Student: What surface does this nanobody cover on its target, an anti-sigma factor antagonist from Alteromonadaceae?

The target sequence is: MKISTQALPQNELLISIEGEFDALGCQSTKNEWDAISTQDNQLDIVLDLSATTFLDSSGVGAIVFLFKRIRAKRGSMKICGANGQPLELLDLLRVHRAIPITSSLHH

The starting nanobody is: QVQLVESGGGLVQPGGRLRLSCAASGFTGFILQDQWYRQSPGTERELVAAIAFVDDETDYGDSVKGRFTISRDNAKTTVYLEMNSLKPEDTATYYCSARQDFKLYWGRGTQVTVSS

The predicted pose of the binder on its target:
């Protein structure tokens, strides 16, 4: 699992997850995820799951942890590009009720 | 080993109250959904209440809305069902279930009997 970040226009932070967003992926990227979750520079988060091939409860837990921290700081979060098994799990859990899910990065 | 253990069932008079508990153990990740189901002899298992991990959103069966409350103690991995204004129609075996990933796990059930 690889995490990459990119500043977008209008002070948004794009977070891209490549590979398997699971217990091993979360463990191997814990320091990077924690740093993203504690930063105050960009509070409007776009989580790009387009390159995410697998999602489990550990991955959902990490997403929810970030979401709740951003919301506590009065920021916003949305998910884009989820497909396949990750989208199926997010739909089953009705994540869209709390975190908007779109098919693309913008508009 | 994953386990769900219900407790708090028993015999109660109509109009009474009970609190059911479901203790979870052996899970290696987050429980993403917790639910209570019930089943009377000769009937299908029906949803009583559910609570989602993502937003704490709750759902209730129509026959229990306003009388039952689902809640969760994440620190203890315990899910509760507070049952008020109990009716004879609430007599059933109550099961907790938990979702991790796409899999549902079930407890053994606890009996609730409402009769005078």
């Amino acid at each position: 699992m690889k995490i990459s970040t990119q500043a977008l226009p209008q002070n948004e932070l794009l977070i891209s997850i490549e590979g398997e967003f699971d217990a091993l992926g979360c463990q191997s990227t814990k320091n990077e995820w924690d740093a993203i979750s504690t930063q105050d520079n960009q509070l409007d988060i776009v989580l790009d799951l387009s390159a995410t091939t697998f999602l489990d409860s550990s991955g959902v837990g990490a997403i929810v942890f970030l979401f709740k921290r951003i919301r506590a700081k009065r920021g916003s979060m949305k998910i884009c590009g989820a497909n396949g098994q990750p989208l199926e799990l997010l739909d089953l859990l009705r994540v869209h009720r709390a975190i908007p899910i779109t098919s693309s990065l913008h508009h | 080993q994953v386990q769900l253990v219900e407790s708090g069932g028993g015999l109660v008079q109509p109009g009474g109250r009970l609190r059911l508990s479901c203790a979870a153990s052996g899970f290696t990740g987050f429980i993403l959904q917790d639910q209570w189901y019930r089943q009377s002899p000769g009937t299908e298992r029906e949803l009583v209440a559910a609570i989602a991990f993502v937003d704490d959103e709750t759902d209730y069966g129509d026959s229990v809305k306003g009388r039952f409350t689902i809640s969760r103690d994440n620190a203890k991995t315990t899910v509760y069902l507070e049952m008020n204004s109990l009716k004879p129609e609430d007599t059933a075996t109550y099961y907790c279930s938990a979702r991790q990933d796409f899999k549902l796990y079930w407890g053994r059930g606890t009996q609730v009997t409402v009769s005078s």

Tutor: A mostly helical patch, where the target's hydrophobic V60, V64, L89, L92 and L93 lie alongside polar D56, S57, R94 and R97. All structures and effects here come from computation rather than experiment. Numbering runs sequentially along each chain.

Student: What do L32->I in the binder's CDR1 and D55->F in CDR2 do?

Tutor: They are predicted to impair binding severely. L32 originally rests against target S57, V60 and L93, and D55 against A98. The mutant cannot be placed reliably, so its contacts are unknown, but isoleucine's branching or phenylalanine's bulk may fit poorly.

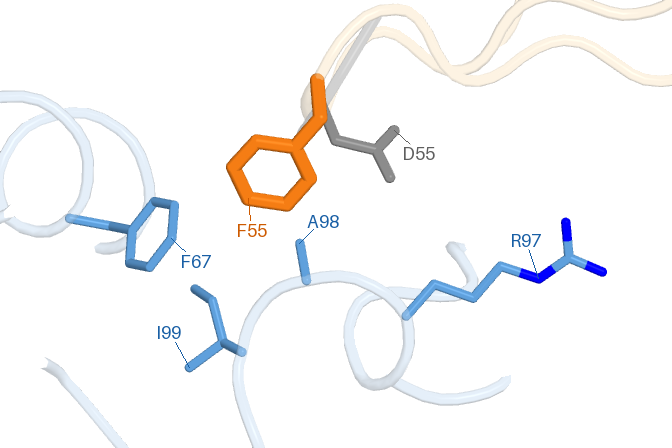
D55->F is shown near target F67, R97, A98 and I99, with the old side chain gray, the new one orange and target residues blue. Here and below, any dashes link polar atoms that lie close in one sampled model; some don't hold up in repeat predictions, and the text doesn't count them.

Student: And V54->M in CDR2 with R99->M in CDR3?

Tutor: Predicted affinity decreases sharply. In the incumbent, still the starting design, V54 meets target V64 and R99 meets L92. Methionine could suit either hydrophobic partner, so those contacts do not explain the loss, and the new pose is uncertain.

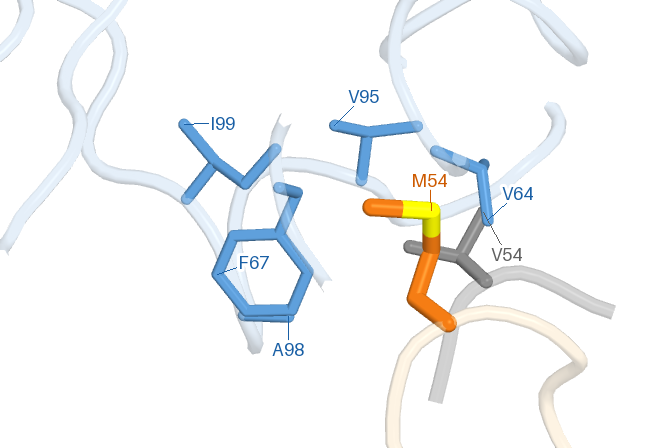
V54->M is shown with target V64, F67, V95, A98 and I99.

Student: How about V54->I with F102->L in CDR3?

Tutor: This mutant is predicted to bind more weakly. The F102 ring spreads across target Q85, E88, L89 and L92. Leucine may cover less of that surface, or isoleucine may crowd target V64, though no dependable pose shows either.

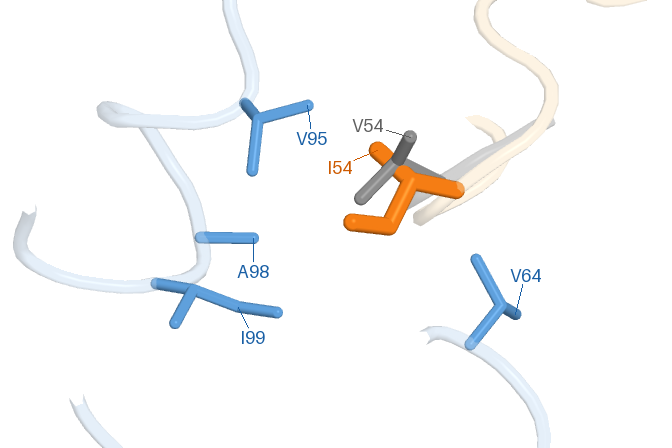
V54->I appears beside target V64, V95, A98 and I99.

Student: What if V54->F accompanies F102->L?

Tutor: Predicted affinity is again lower, with the placement unresolved. Losing the ring at binder position 102 is a shared suspect, but both mutants also enlarge the valine facing target V64.

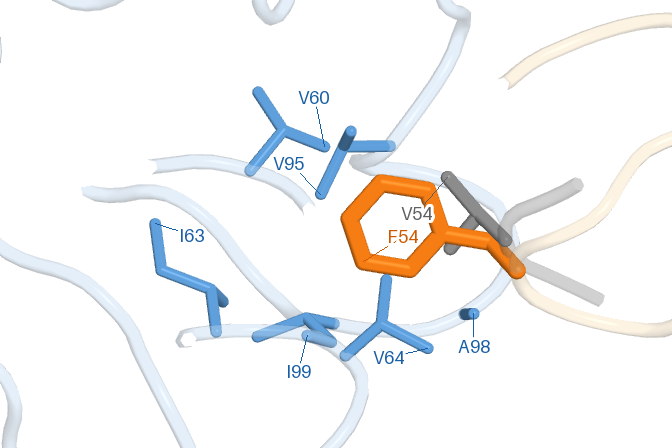
V54->F is drawn among target V60, I63, V64, V95, A98 and I99.

Student: What about E57->R in CDR2 with R99->K?

Tutor: The pair is predicted to destabilize the complex greatly. Binder E57 grazes target R97, so arginine there could bring repulsion, while lysine may lie differently against target L92. Neither new residue has trustworthy contacts.

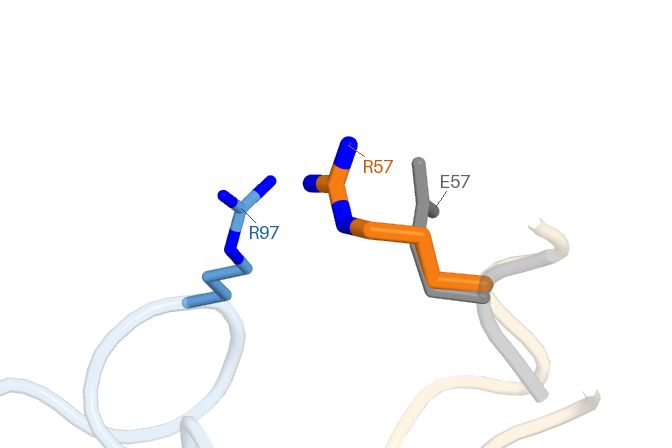
E57->R is shown with target R97.

Student: And Q100->H with F102->L, both in CDR3?

Tutor: Predicted affinity decreases. Q100 only brushes target S57, so I suspect the loss of the better-packed F102 ring. However, the mutant's pose is unclear, and F102->L has no test on its own.

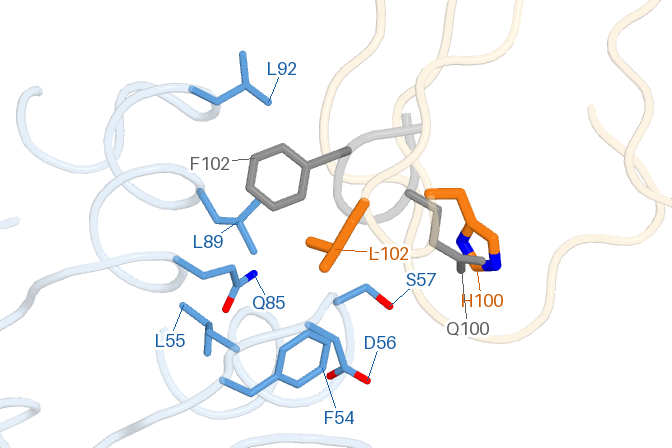
Q100->H and F102->L appear with target F54, D56, S57, Q85, L89 and L92.

Student: What happens with D101->N and F102->R in that loop?

Tutor: Predicted affinity is much lower. D101 hydrogen-bonds to target S57, including its backbone, but sits near the like-charged D56. Asparagine should ease that repulsion, whereas arginine brings charge to where F102 meets target leucines. Arginine seems the likelier problem, though there is no reliable pose to check.

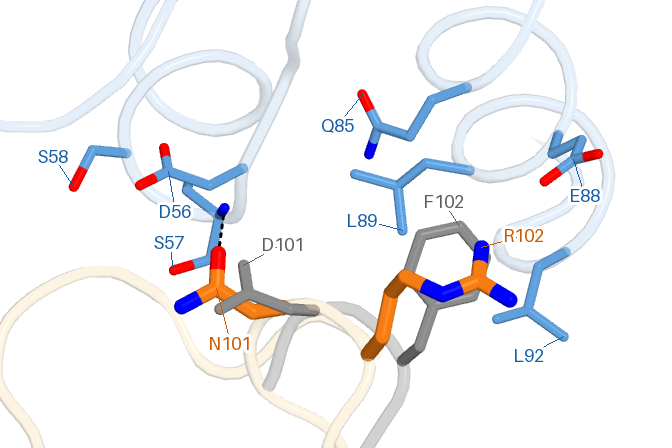
D101->N and F102->R are drawn with target D56, S57, Q85, E88, L89 and L92.

Student: How do L32->Y and D101->Y fare?

Tutor: They are predicted to impair binding greatly. Both original residues contact target S57, where bulky rings might crowd the surface and disrupt the aspartate's hydrogen bonds. Where the tyrosines settle is uncertain.

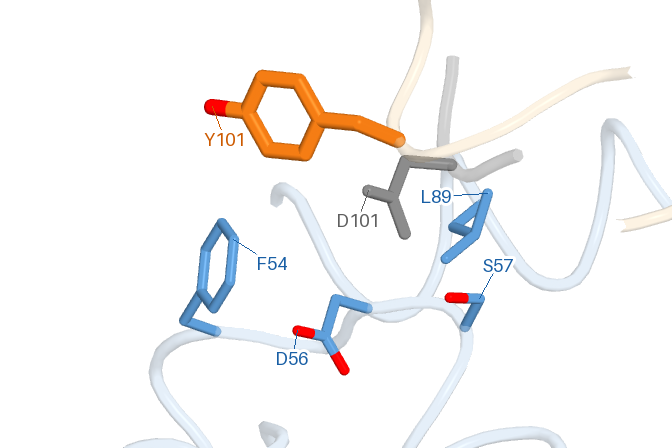
D101->Y, laid onto the incumbent's pose, is shown with target F54, D56, S57 and L89.

Student: And L32->R with D55->T?

Tutor: The mutant is predicted to bind more weakly. Its pose is undetermined, but arginine could be costly to bury against target V60 and L93. Threonine also removes the acidic group beside target A98.

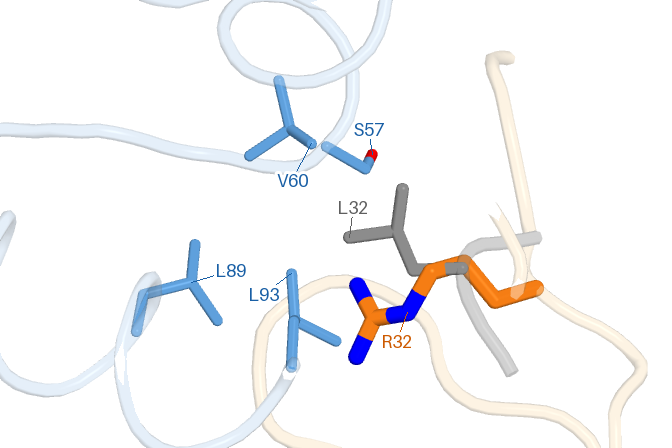
L32->R, superimposed on the incumbent's pose, appears with target S57, V60, L89 and L93.

Student: What of L32->F with R99->N?

Tutor: Predicted affinity decreases steeply. Phenylalanine may be too large for leucine's place at target V60 and L93, and asparagine too short and polar to cover L92. Without a credible pose, both remain inferences.

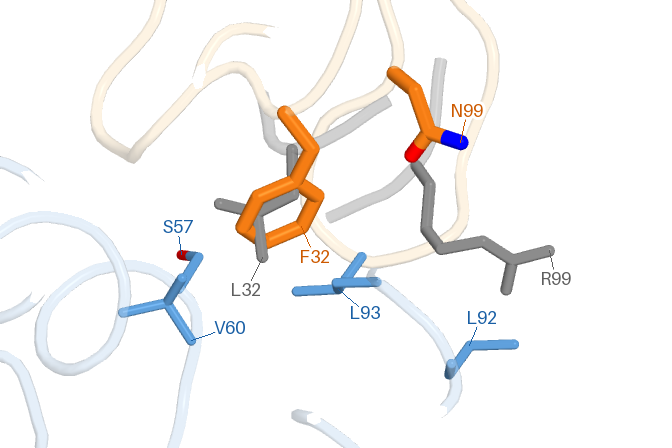
L32->F and R99->N are shown with target S57, V60, L92 and L93.

Student: How about V54->W with Q100->Y?

Tutor: These are predicted to destabilize the complex, so the starting design remains the incumbent. Large rings replace a compact valine at target V64 and a glutamine skimming S57. Crowding is plausible, but the new contacts cannot be assigned.

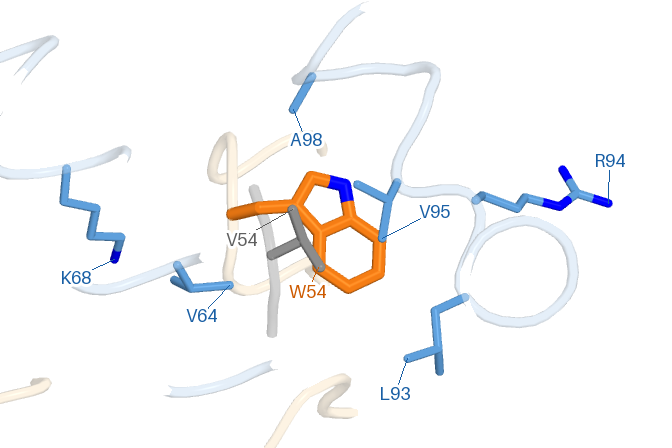
V54->W is drawn with target V64, K68, L93, R94, V95 and A98.

Student: And F30->Y in CDR1 with A52->Y in CDR2?

Tutor: Predicted affinity increases, and both edits enter the incumbent. Y30 lies against target G61 just as phenylalanine does. A52 has no steady contact, whereas Y52 reaches target L93 and R94. Filling that space probably helps, although the edits are not tested separately.

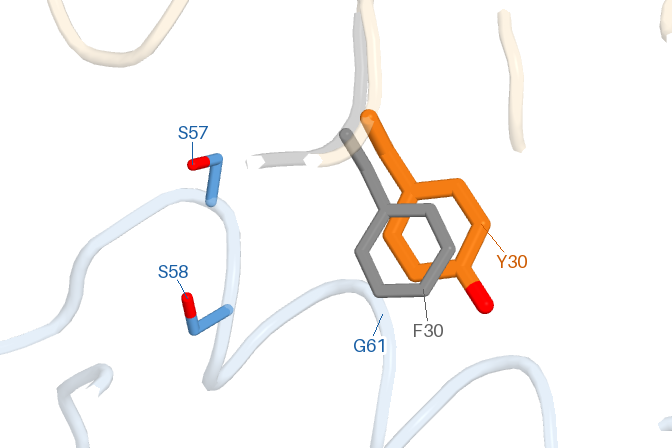
F30->Y appears with target S57, S58 and G61.

Student: What do Q33->M in CDR1 and R99->F do?

Tutor: They are predicted to stabilize the complex, and both carry forward. Q33 lightly touches target L93, and M33 brushes L92 too. F99 keeps arginine's contact with L92 and adds L89, so nonpolar side chains plausibly suit this leucine patch.

Elsewhere, binder Y52 gains a hydrogen bond to target R94, and binder F53 reaches V60. Binder F102 trades target E88 and L89 for F54, while binder D101 stops packing against D56.

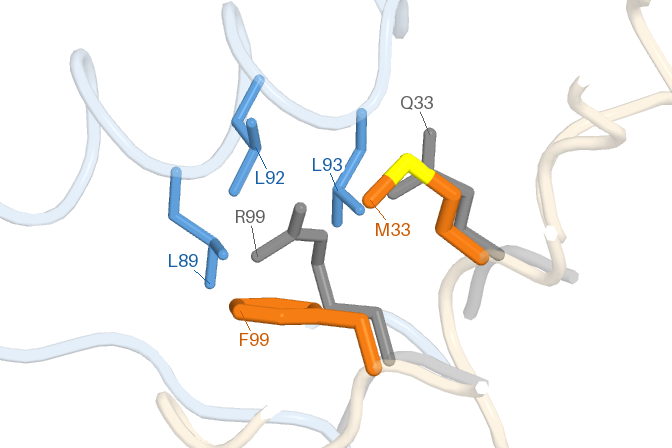
Q33->M and R99->F are shown with target L89, L92 and L93.

Student: What about F53->I in CDR2 with D101->N?

Tutor: This mutant is predicted to bind more tightly and becomes the incumbent. I53 keeps target V64 but gives up V60. N101 makes a backbone hydrogen bond with target S57 in place of the aspartate's bonds, and the like-charge pairing with D56 disappears. Binder F102 now meets target D56 and L89, and binder V54 reaches I99, although Y52 loses its hydrogen bond to R94.

Relief of repulsion may outweigh the lost contacts. This also points to F102->R as the trouble in the earlier D101->N mutant, though the backgrounds differ.

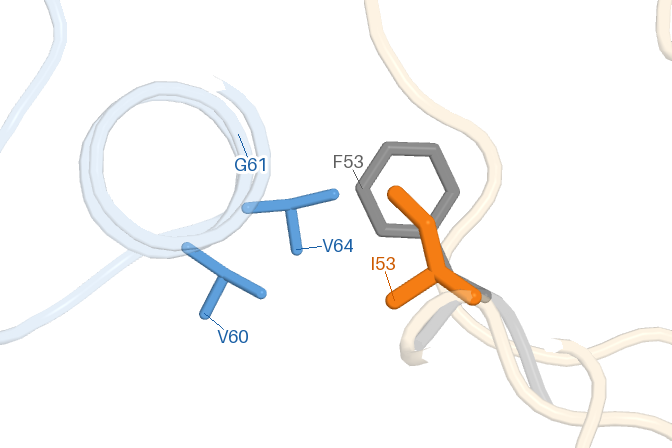
F53->I is drawn with target V60, G61 and V64.

Student: And E57->D with D59->Q, both in CDR2?

Tutor: Predicted affinity is far lower than the incumbent's. D59 forms salt bridges with target R94 and R97, while Q59 offers only hydrogen bonding to R94. D57 keeps glutamate's packing against R97 and adds a salt bridge, apparently too little compensation. Binder L32 gains target L89, but V54 loses I99 and F102 loses D56.

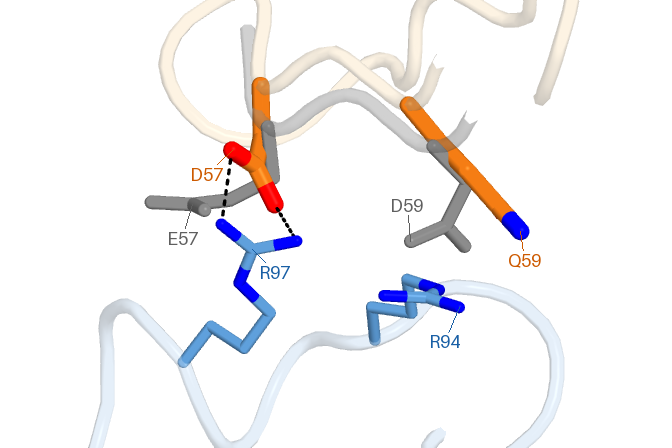
E57->D and D59->Q appear with target R94 and R97.

Student: How do F99->H and F102->V fare?

Tutor: They are predicted to impair binding severely. In the incumbent, F99 covers target L92, and F102 covers F54, D56 and L89. A more polar histidine and a small valine probably sacrifice hydrophobic packing, though the mutant has no convincing pose.

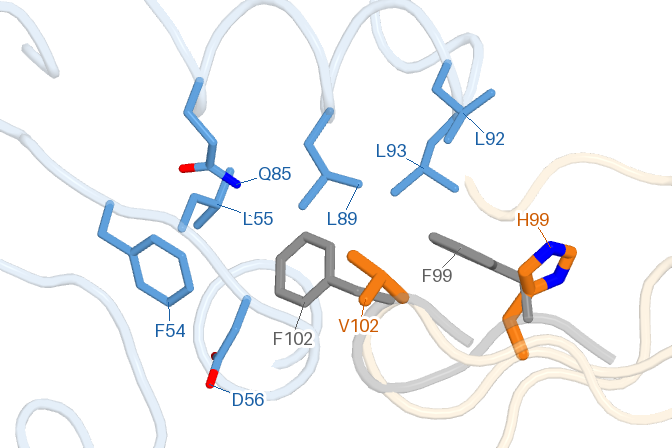
F99->H and F102->V, laid onto the incumbent's pose, are shown with target F54, D56, Q85, L89, L92 and L93.

Student: What if E57->D comes with D59->E?

Tutor: Predicted affinity decreases, so the incumbent stays. E59 retains the salt bridges to target R94 and R97 and packs against R97, while D57 exchanges packing for a salt bridge there. Binder L32 gains target L89, but V54 loses I99 and T58 loses its backbone hydrogen bond to R97. The setback is smaller than with D59->Q, suggesting that charge matters at position 59, and side-chain length at one or both positions.

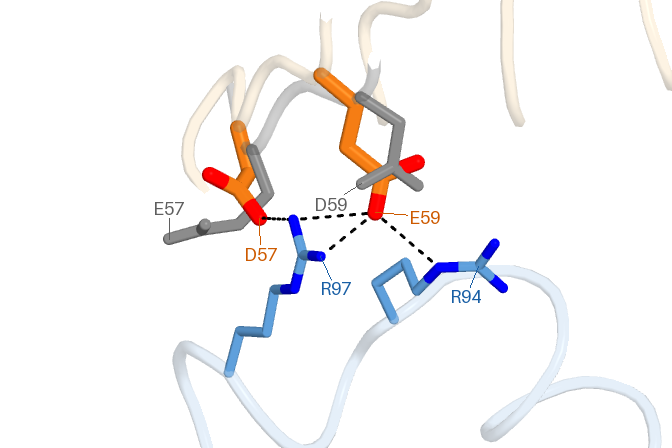
E57->D and D59->E are drawn with target R94 and R97.

Student: Which design is best overall?

Tutor: The one carrying F30->Y, Q33->M, A52->Y, F53->I, R99->F and D101->N. Its predicted affinity is far higher than the starting design's, and its interface is modelled with confidence.

Its sequence is: QVQLVESGGGLVQPGGRLRLSCAASGFTGYILMDQWYRQSPGTERELVAAIYIVDDETDYGDSVKGRFTISRDNAKTTVYLEMNSLKPEDTATYYCSAFQNFKLYWGRGTQVTVSS

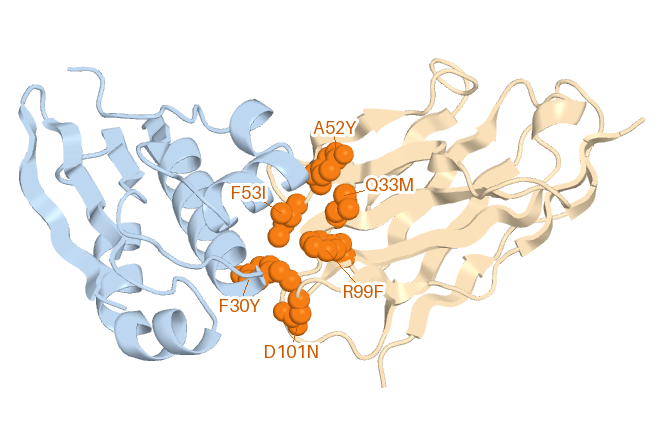
The whole final complex shows the target in pale blue and the binder in pale orange, with side chains that differ from the start as orange spheres.

Student: So what does this target want from a binder?

Tutor: The predictions favor hydrophobic packing flanked by matched charges, though paired edits leave individual contributions uncertain. They favor aromatic binder residues Y52, F99 and F102 over target L93, L92 and L89, with Y30 against G61. Aliphatic L32, I53 and V54 suit the surface around target V60 and V64.

Acidic CDR2 residues suit the target's arginines: D55 pairs with R71, E57 lies against R97, and D59 bridges R94 and R97. Beside target D56 and S57, the predictions favor a neutral polar residue such as N101.

They disfavor mutants that replace binder L32, enlarge V54, remove the ring at 102, or alter the charge or length of the acidic side chains at 57 and 59.